# Fitting a minibinder to a 4Fe-4S dicluster protein

How can a small binder cover an oily patch while accommodating the charges around it? The site on this bacterial 4Fe-4S dicluster domain-containing protein combines hydrophobic helical surfaces with several arginines. Nothing here is measured: all structures and outcomes are computed predictions.

Target sequence: MSEPTLRVTINGKSTDVPAGTTVLTAATALGTFIPTLCYHQRLAPYGACRICMVELTPAGKDRGMMVTACTHPLTDGDQVRTESDAITAARRLILQLLLARSPQAKAVKALADRYGVDINPDSPDPFQAYLGAKTKTRADAAGEEGLTRCMLCGLCTRVCREVVGREAISLVARGPRRRVRPPFNDISPSCIGCGACAYICPNDAIKIERSAG

Starting binder: DIIYIIIIIFTYIIYKILKKIADIKEDKLDDLIIDIENGNDEGLNELLELKKIYKKTYKILKKYEKIYYKLIKKA

In silico complex, binder last:
């Protein structure tokens, strides 16, 4: 057992991993659950959703820090905690924000159900009501199919760039108008019509249509 | 009974001030939410804290709303 170069502890379980191993990879090897939305093992990690946040305490330190498990490489002696009251609060807040952004995103809804997360304009909880009102406003304003299904995970842009070798689509705009679009909202000349972006989307937010002329 | 009317007006003014404070906190919530949606997670702890403050502010707002309603109903 001299092949692994780093000794790390995840939820009290020690393991040896190669240098460069991320927190998520090590936790998966131990069978430890860390939720993800924007991660795919065949794509470079991105960290946009931040649902994979965990607490990492470096060797010799008393204070942990929050890191995204899918992007953070381990260092020898790292101690990781994947569940705490602070982590749960952060994940629940992130899910509330994602539901307010993307109320028809299947992947978000499934994870929100697991964490008991709800947004509702009629809630006696003022924050749930505040987010529920924003959800209703976005739904009324969206009008376009797919806008309420997209969770801004970037899987489609990454598969297009990294696997297909094109850059036909990208994340554009800021804030509530942030979305995935081709340049100038026209079909990009670099697009080959392969449909990989529609296939990888976990929320069916991308639709490939072929016009007859 | 002029004093009673003055109390009603004063309570309404306090309610309107609290409403404005809550609206300002909502604007800050909107700003932090936009930052987080754009990938800046430095504000996540600040948003968690502001969420707590917003809930407290709204609770006080609702207390004054109830007091105002009771005062005008008594007249």
């Amino acid at each position: 057992m001299s092949e692994p170069t780093l000794r790390v502890t995840i939820n009290g379980k020690s393991t040896d991993v190669p240098a460069g191993t991320t927190v998520l990879t090590a936790a998966t090897a131990l069978g430890t659950f860390i939720p993800t939305l924007c991660y795919h093992q065949r794509l470079a990690p991105y960290g946009a959703c931040r649902i994979c946040m965990v607490e990492l305490t470096p060797a010799g330190k008393d204070r942990g820090m929050m890191v995204t498990a899918c992007t953070h490489p381990l260092t020898d002696g790292d101690q990781v905690r994947t569940e705490s009251d602070a982590i749960t609060a952060a994940r629940r807040l992130i899910l509330q924000l994602l539901l307010a952004r993307s109320p028809q995103a299947k992947a978000v809804k499934a994870l929100a159900d697991r964490y008991g997360v709800d947004i509702n304009p009629d809630s006696p909880d003022p924050f749930q009501a505040y987010l529920g009102a924003k959800t209703k406003t976005r739904a009324d304003a969206a009008g376009e199919e797919g806008l309420t299904r997209c969770m801004l995970c970037g899987l489609c842009t990454r598969v297009c760039r990294e696997v297909v070798g094109r850059e036909a689509i990208s994340l554009v705009a800021r804030g509530p108008r942030r979305r995935v679009r081709p340049p100038f909202n026209d079909i990009s000349p670099s697009c080959i019509g392969c449909g990989a972006c529609a296939y990888i989307c976990p929320n069916d937010a991308i639709k490939i249509e072929r016009s007859a002329g | 009974d002029i004093i009673y009317i003055i109390i009603i007006i004063f309570t309404y003014i306090i309610y309107k001030i609290l409403k404005k404070i809550a609206d300002i906190k909502e604007d800050k919530l909107d700003d932090l939410i936009i930052d987080i949606e754009n990938g800046n997670d430095e504000g996540l702890n600040e948003l968690l804290e502001l969420k707590k403050i917003y809930k407290k502010t709204y609770k006080i707002l609702k207390k004054y709303e109830k007091i105002y309603y009771k005062l005008i109903k008594k007249a």

The binder has 75 residues and presents two helices to the site. Each candidate mutates the template, meaning the best binder so far, and is compared with it.

## I36V

Problem: Characterise the predicted binding outcome of I36V.

Solution: Improved binding. On helix 1, valine keeps isoleucine's packing against target L97 and its backbone hydrogen bond to target R50. Some contacts disappear elsewhere, including binder E37's salt bridge to target R138, so the gain has no evident explanation. This becomes the template.

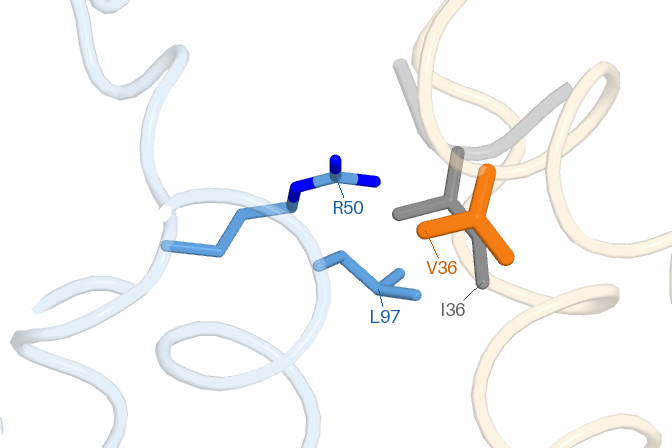
I36V beside target R50 and L97, with the old side chain gray, the new one orange and target residues blue. Dashes in these pictures mark polar contacts in a single prediction; the text follows the consensus of the predictions, so the two can differ.

## E26F/L44M

Problem: Would the model prefer E26F/L44M over the template?

Solution: No, the template is predicted to bind far better. E26 on helix 1 lies against target Y130, and L44 on helix 2 against target M53, L93 and I94. The candidate has no reliable placement, and either mutation could be responsible.

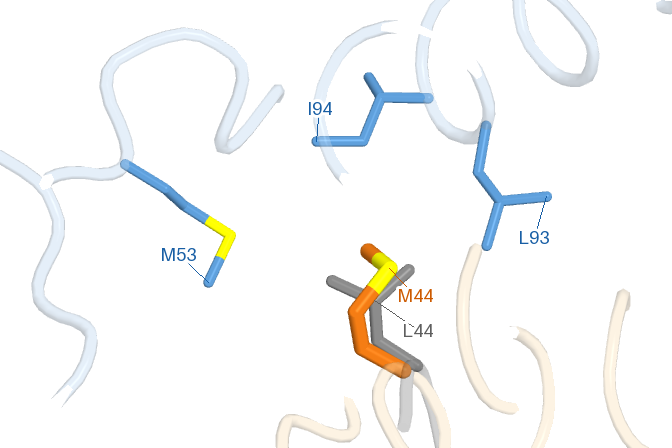
L44M with target M53, L93 and I94.

## L29M/L44F

Problem: Say we engineer L29M/L44F. Is the prediction gain, loss or no real change?

Solution: Gain, and both mutations are kept. Methionine preserves helix 1's contact with target F127 and Y130. Phenylalanine trades target M53 for A90 while retaining L93 and I94. Its broad ring may cover this hydrophobic patch better, though neither mutation is tested alone.

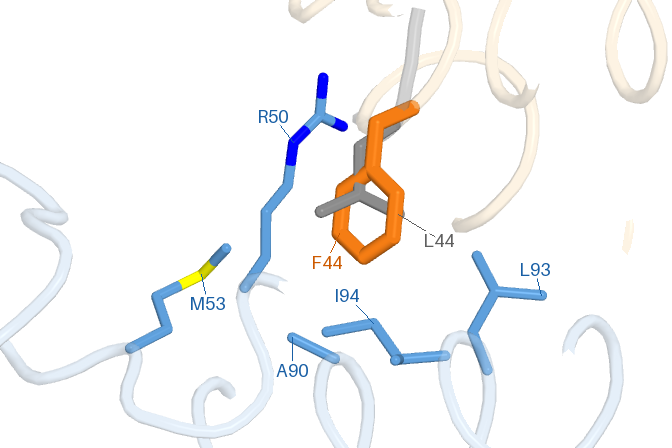
L44F with target R50, M53, A90, L93 and I94.

## F44Q/L47A

Problem: Is the target predicted to be bound less tightly after F44Q/L47A?

Solution: Yes, much less tightly, and the binder's placement becomes uncertain. F44 and its helix 2 neighbour L47 together cover target A90, L93, I94 and L97. A polar amide and a lone methyl group probably cannot replace that nonpolar surface.

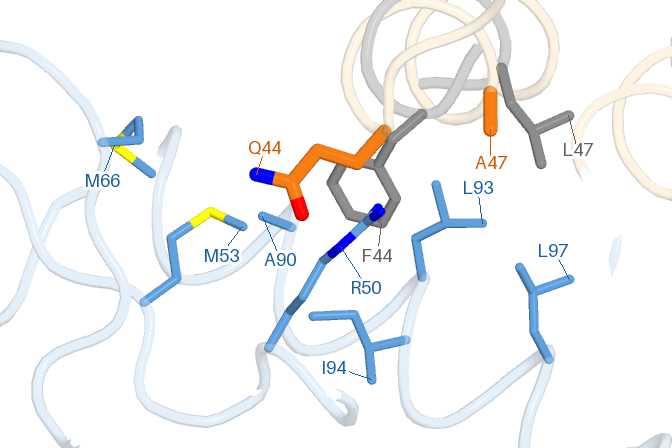
F44Q/L47A laid onto the template's pose, near target R50, A90, L93, I94 and L97.

## N38R/G39D/L48I/K55L

Problem: Characterise the predicted outcome of N38R/G39D/L48I/K55L.

Solution: Severely impaired binding. At the end of helix 1, arginine loses N38's contact with target R174 and hydrogen bond to target G175's backbone, perhaps through charge repulsion. D39, in the loop, only grazes target R50. On helix 2, isoleucine merely brushes target L93, where leucine covers A89, A90 and L93. Position 55 still meets target P126. The loss could have several sources.

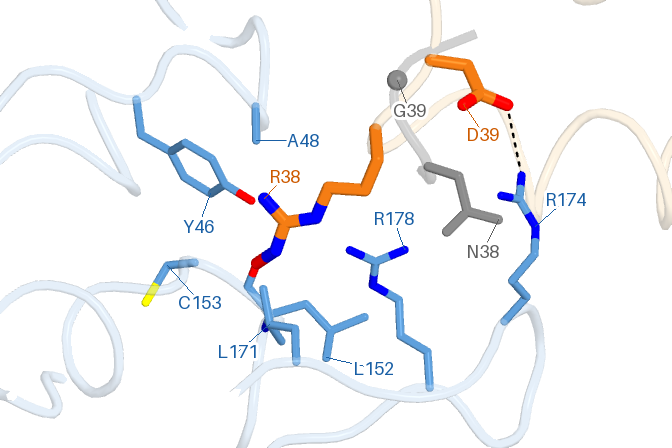
N38R/G39D near target R174 and R178, with the old binder laid onto the new pose.

## K25Q/D35K

Problem: Would K25Q/D35K be preferred over the template?

Solution: Yes, it is predicted to bind better and becomes the template. Neither helix 1 position touches the target consistently, before or after. Binder L47 gains contact with target F127, but any link to the mutations is unclear.

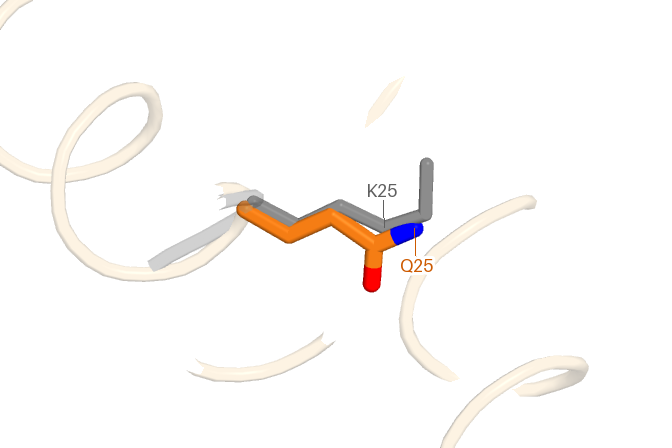
K25Q, with no target residue close enough to draw.

## K51R

Problem: Say we introduce K51R. Is the computed result gain, loss or no real change?

Solution: Loss. On helix 2, arginine retains lysine's packing against target F127 but drops its hydrogen bond to target Q96. The charge is unchanged, which suggests that lysine's reach and compact tip suit this spot.

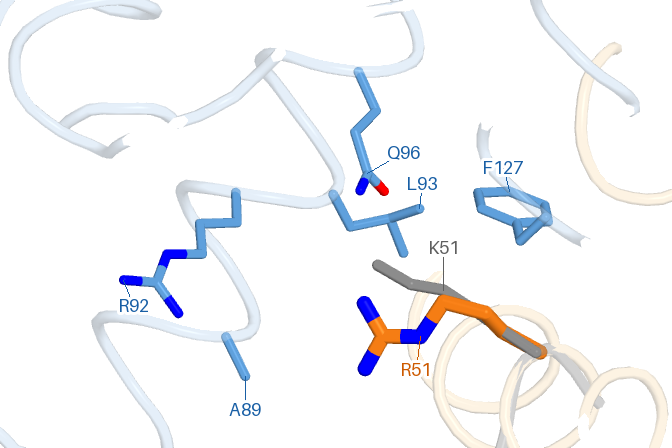
K51R with target A89, R92, L93, Q96 and F127.

## K28I/N45K/K55M/Y58W

Problem: Is weaker binding predicted after K28I/N45K/K55M/Y58W?

Solution: No, tighter binding, so the whole set is carried forward. Positions 28 (helix 1) and 45 (helix 2) make no lasting target contact. Farther along helix 2, methionine extends lysine's contact with target P126 to F127, and tryptophan replaces tyrosine against P126. Binder E26 and D30 also regain backbone hydrogen bonds to target Y130. Fuller nonpolar coverage plausibly helps, but no mutation earns individual credit.

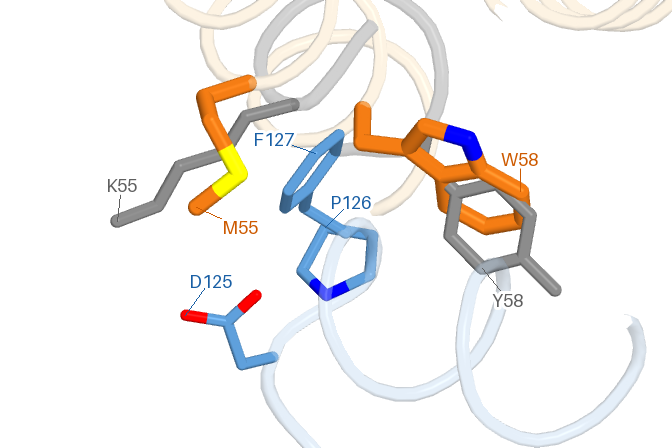
K55M/Y58W with target D125, P126 and F127.

## F10H/I67L

Problem: Characterise the predicted effect of F10H/I67L.

Solution: Essentially unchanged binding, so the template stays. Position 10 on helix 1 and position 67 on helix 2 lie outside the interface in both designs.

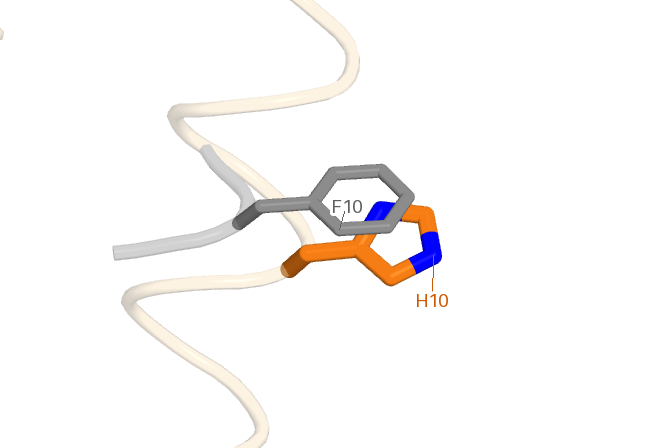
F10H, with no target residue near enough to show.

## I7K/I67L

Problem: Would the model prefer I7K/I67L over the template?

Solution: No, their predicted binding is about equal. Neither position engages the target, before or after, which probably explains why a new charge on helix 1 is tolerated.

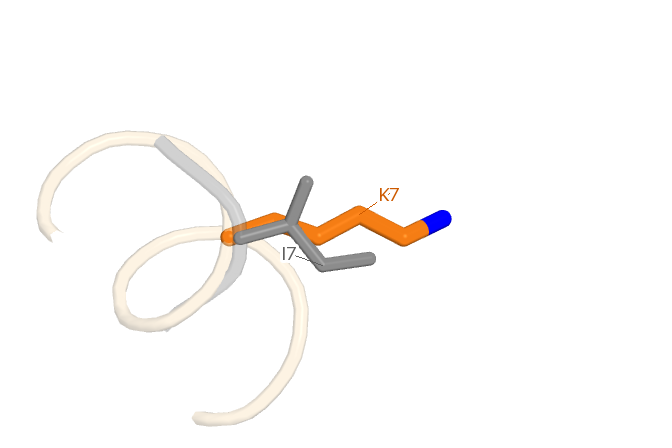
I7K, with the old binder laid onto the new pose and no target residue nearby.

## G39I/D41N

Problem: Say we make G39I/D41N. Is the prediction gain, loss or no real change?

Solution: A large loss, with no dependable pose. In the template, G39 skims target R50, and D41 on helix 2 forms a salt bridge with it. Asparagine removes the charge, while branched isoleucine may strain a turn that glycine accommodates.

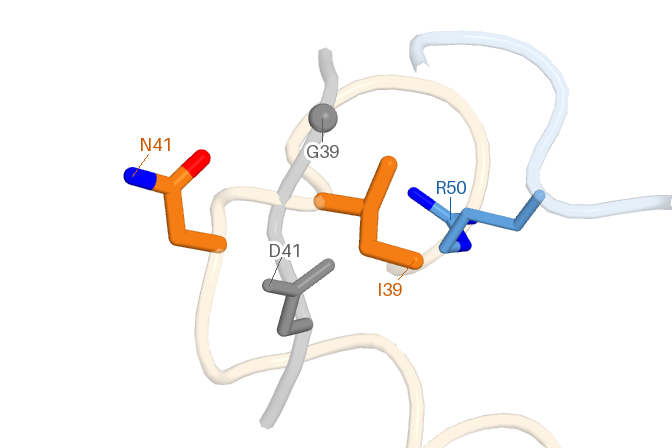
G39I/D41N laid onto the template's pose beside target R50.

## D41N/F44A

Problem: Is the target expected to be bound less tightly after D41N/F44A?

Solution: Yes, far less tightly. The salt bridge to target R50 becomes a hydrogen bond. Alanine scarcely reaches target L93, whereas the template's F44 covers R50, A90, L93 and I94. Binder E37 and N38 also lose hydrogen bonds. Reduced charge pairing and reduced burial may both contribute.

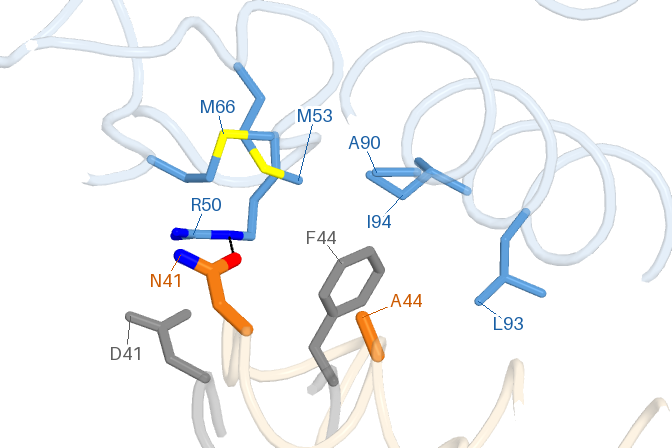
D41N/F44A with target R50, A90, L93 and I94.

## D30R/Y54F

Problem: Characterise the predicted outcome of D30R/Y54F.

Solution: Greatly impaired binding, with a shifted pose. On helix 1, D30 hydrogen-bonds to target Y130 and pairs with target K134. Arginine instead contacts target L97 and approaches target R101, probably an unfavorable meeting of positive charges. On helix 2, F54 exchanges target P126 for Y130 while keeping F127; its share of the loss is unknown.

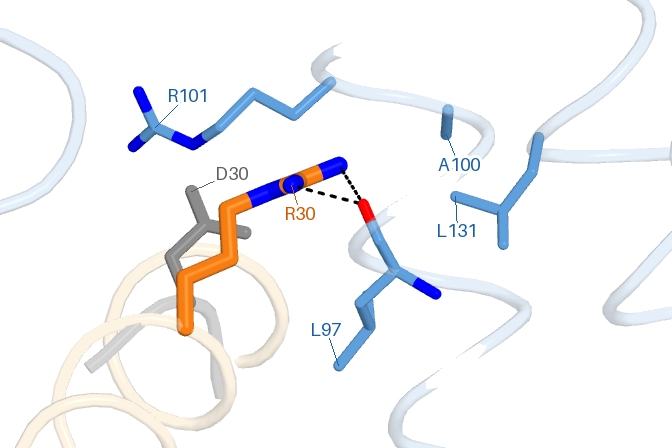
D30R near target L97, A100, R101 and L131, with the old binder laid onto the new pose.

## E37A/L48Q

Problem: Would E37A/L48Q be preferred over the template?

Solution: No, the template is predicted to bind much better. On helix 1, alanine keeps the backbone hydrogen bond to target R178 but loses E37's salt bridge to target R101. Polar Q48 retains target L93 but leaves A89 and A90. Both losses plausibly matter.

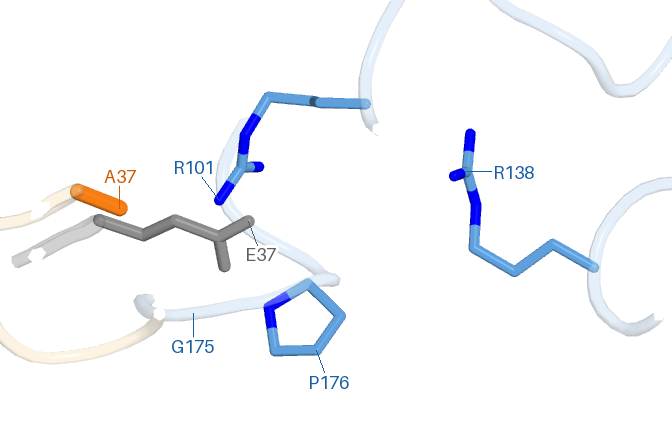
E37A with target R101, R138, G175 and P176.

## F44M/L48Q

Problem: Say we engineer F44M/L48Q. Is the modelled result gain, loss or no real change?

Solution: Loss. Methionine holds target A90, L93 and I94 but gives up R50, while glutamine only brushes leucine's former patch. The decline is milder than with E37A/L48Q, suggesting that F44M costs less than E37A alongside Q48.

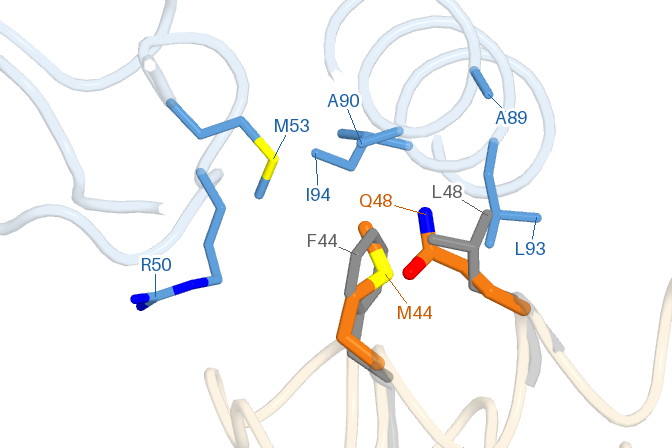
F44M/L48Q with target R50, A89, A90, L93 and I94.

## E37P/D41Y

Problem: Is looser binding predicted after E37P/D41Y?

Solution: Yes, far looser, and no convincing pose emerges. The mutations remove the acids that pair with target R101 and R50. Proline may also distort helix 1.

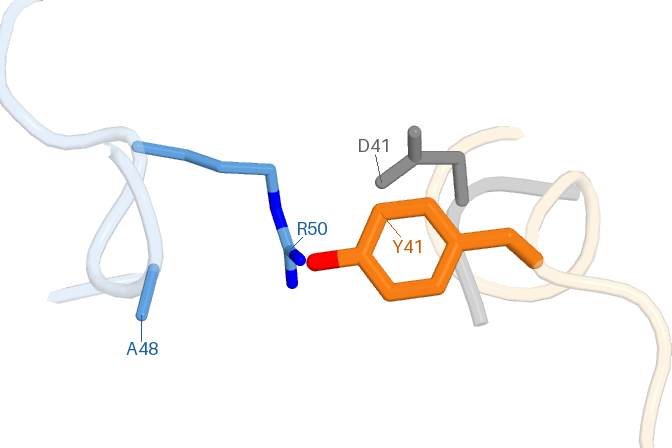
D41Y laid onto the template's pose beside target A48 and R50.

## E37L/Y54F

Problem: Characterise the predicted effect of E37L/Y54F.

Solution: Strongly impaired binding. Leucine rests against target G175 and P176, giving up the salt bridge to R101 and backbone hydrogen bond to R178. F54 keeps tyrosine's contacts with target P126 and F127, while binder K62 loses its hydrogen bond to target P124's backbone. The missing acid is the likelier cause, although Y54F is never isolated.

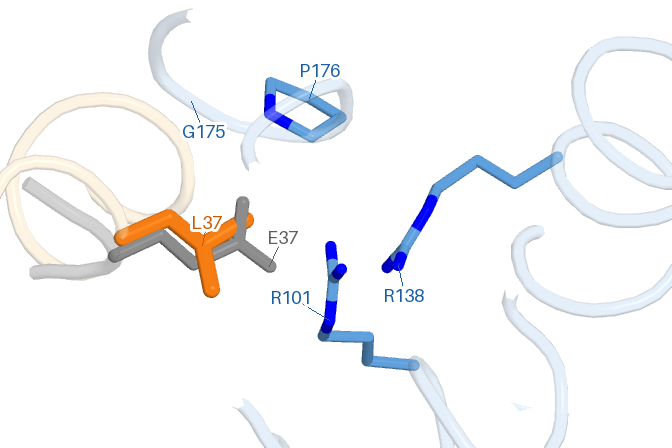
E37L with target R101, R138, G175 and P176.

## I33G/F44D/L47I/M55Q

Problem: Would the model prefer I33G/F44D/L47I/M55Q over the template?

Solution: No, predicted binding is far worse, and the pose is unresolved. Glycine removes helix 1's I33 side chain from target L97 and Y130. Aspartate puts charge at a largely oily patch, isoleucine reshapes the side chain facing target L93 and L97, and glutamine adds polarity beside target P126 and F127. Together they probably undermine the hydrophobic interface.

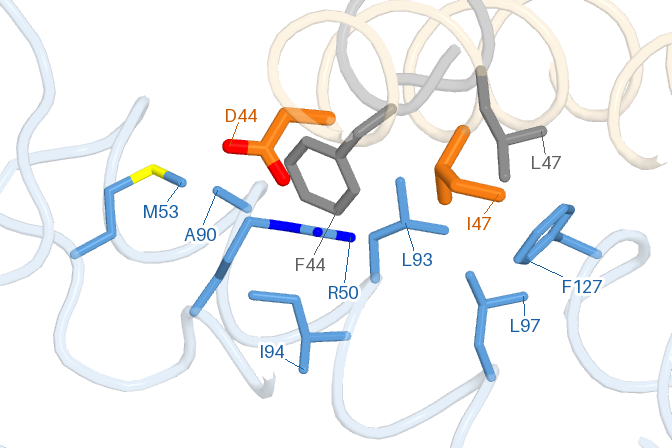
F44D/L47I laid onto the template's pose, near target R50, A90, L93, I94, L97 and F127.

## What this target wants

The best design carries K25Q/K28I/L29M/D35K/I36V/L44F/N45K/K55M/Y58W. It is predicted to bind far better than the start, with a confidently modelled interface.

Final binder: DIIYIIIIIFTYIIYKILKKIADIQEDIMDDLIIKVENGNDEGFKELLELKKIYMKTWKILKKYEKIYYKLIKKA

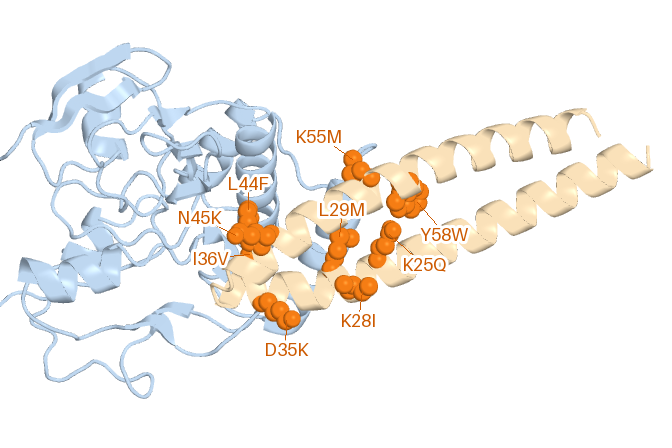
The final complex, with the target pale blue, the binder pale orange and side chains that differ from the start as orange spheres.

The predictions favor a hydrophobic centre. Binder F44, L47 and L48 cover the target helix running from A89 to L97. Binder M29, I33, Y54, M55 and W58 extend that nonpolar coverage across target P126, F127 and Y130.

Around this centre, they favor acids facing the target's positive charges: binder D30 with K134, E37 with R101, and D41 with R50. Binder N38 and K51 supply hydrogen bonds to the target's G175 backbone and Q96, respectively.

Most mutations come in groups, so individual preferences remain inferences. The predictions argue against small or polar residues at binder position 44, glutamine at 48, arginine at 51, removing the interface acids, and placing positive charge near the target's arginines.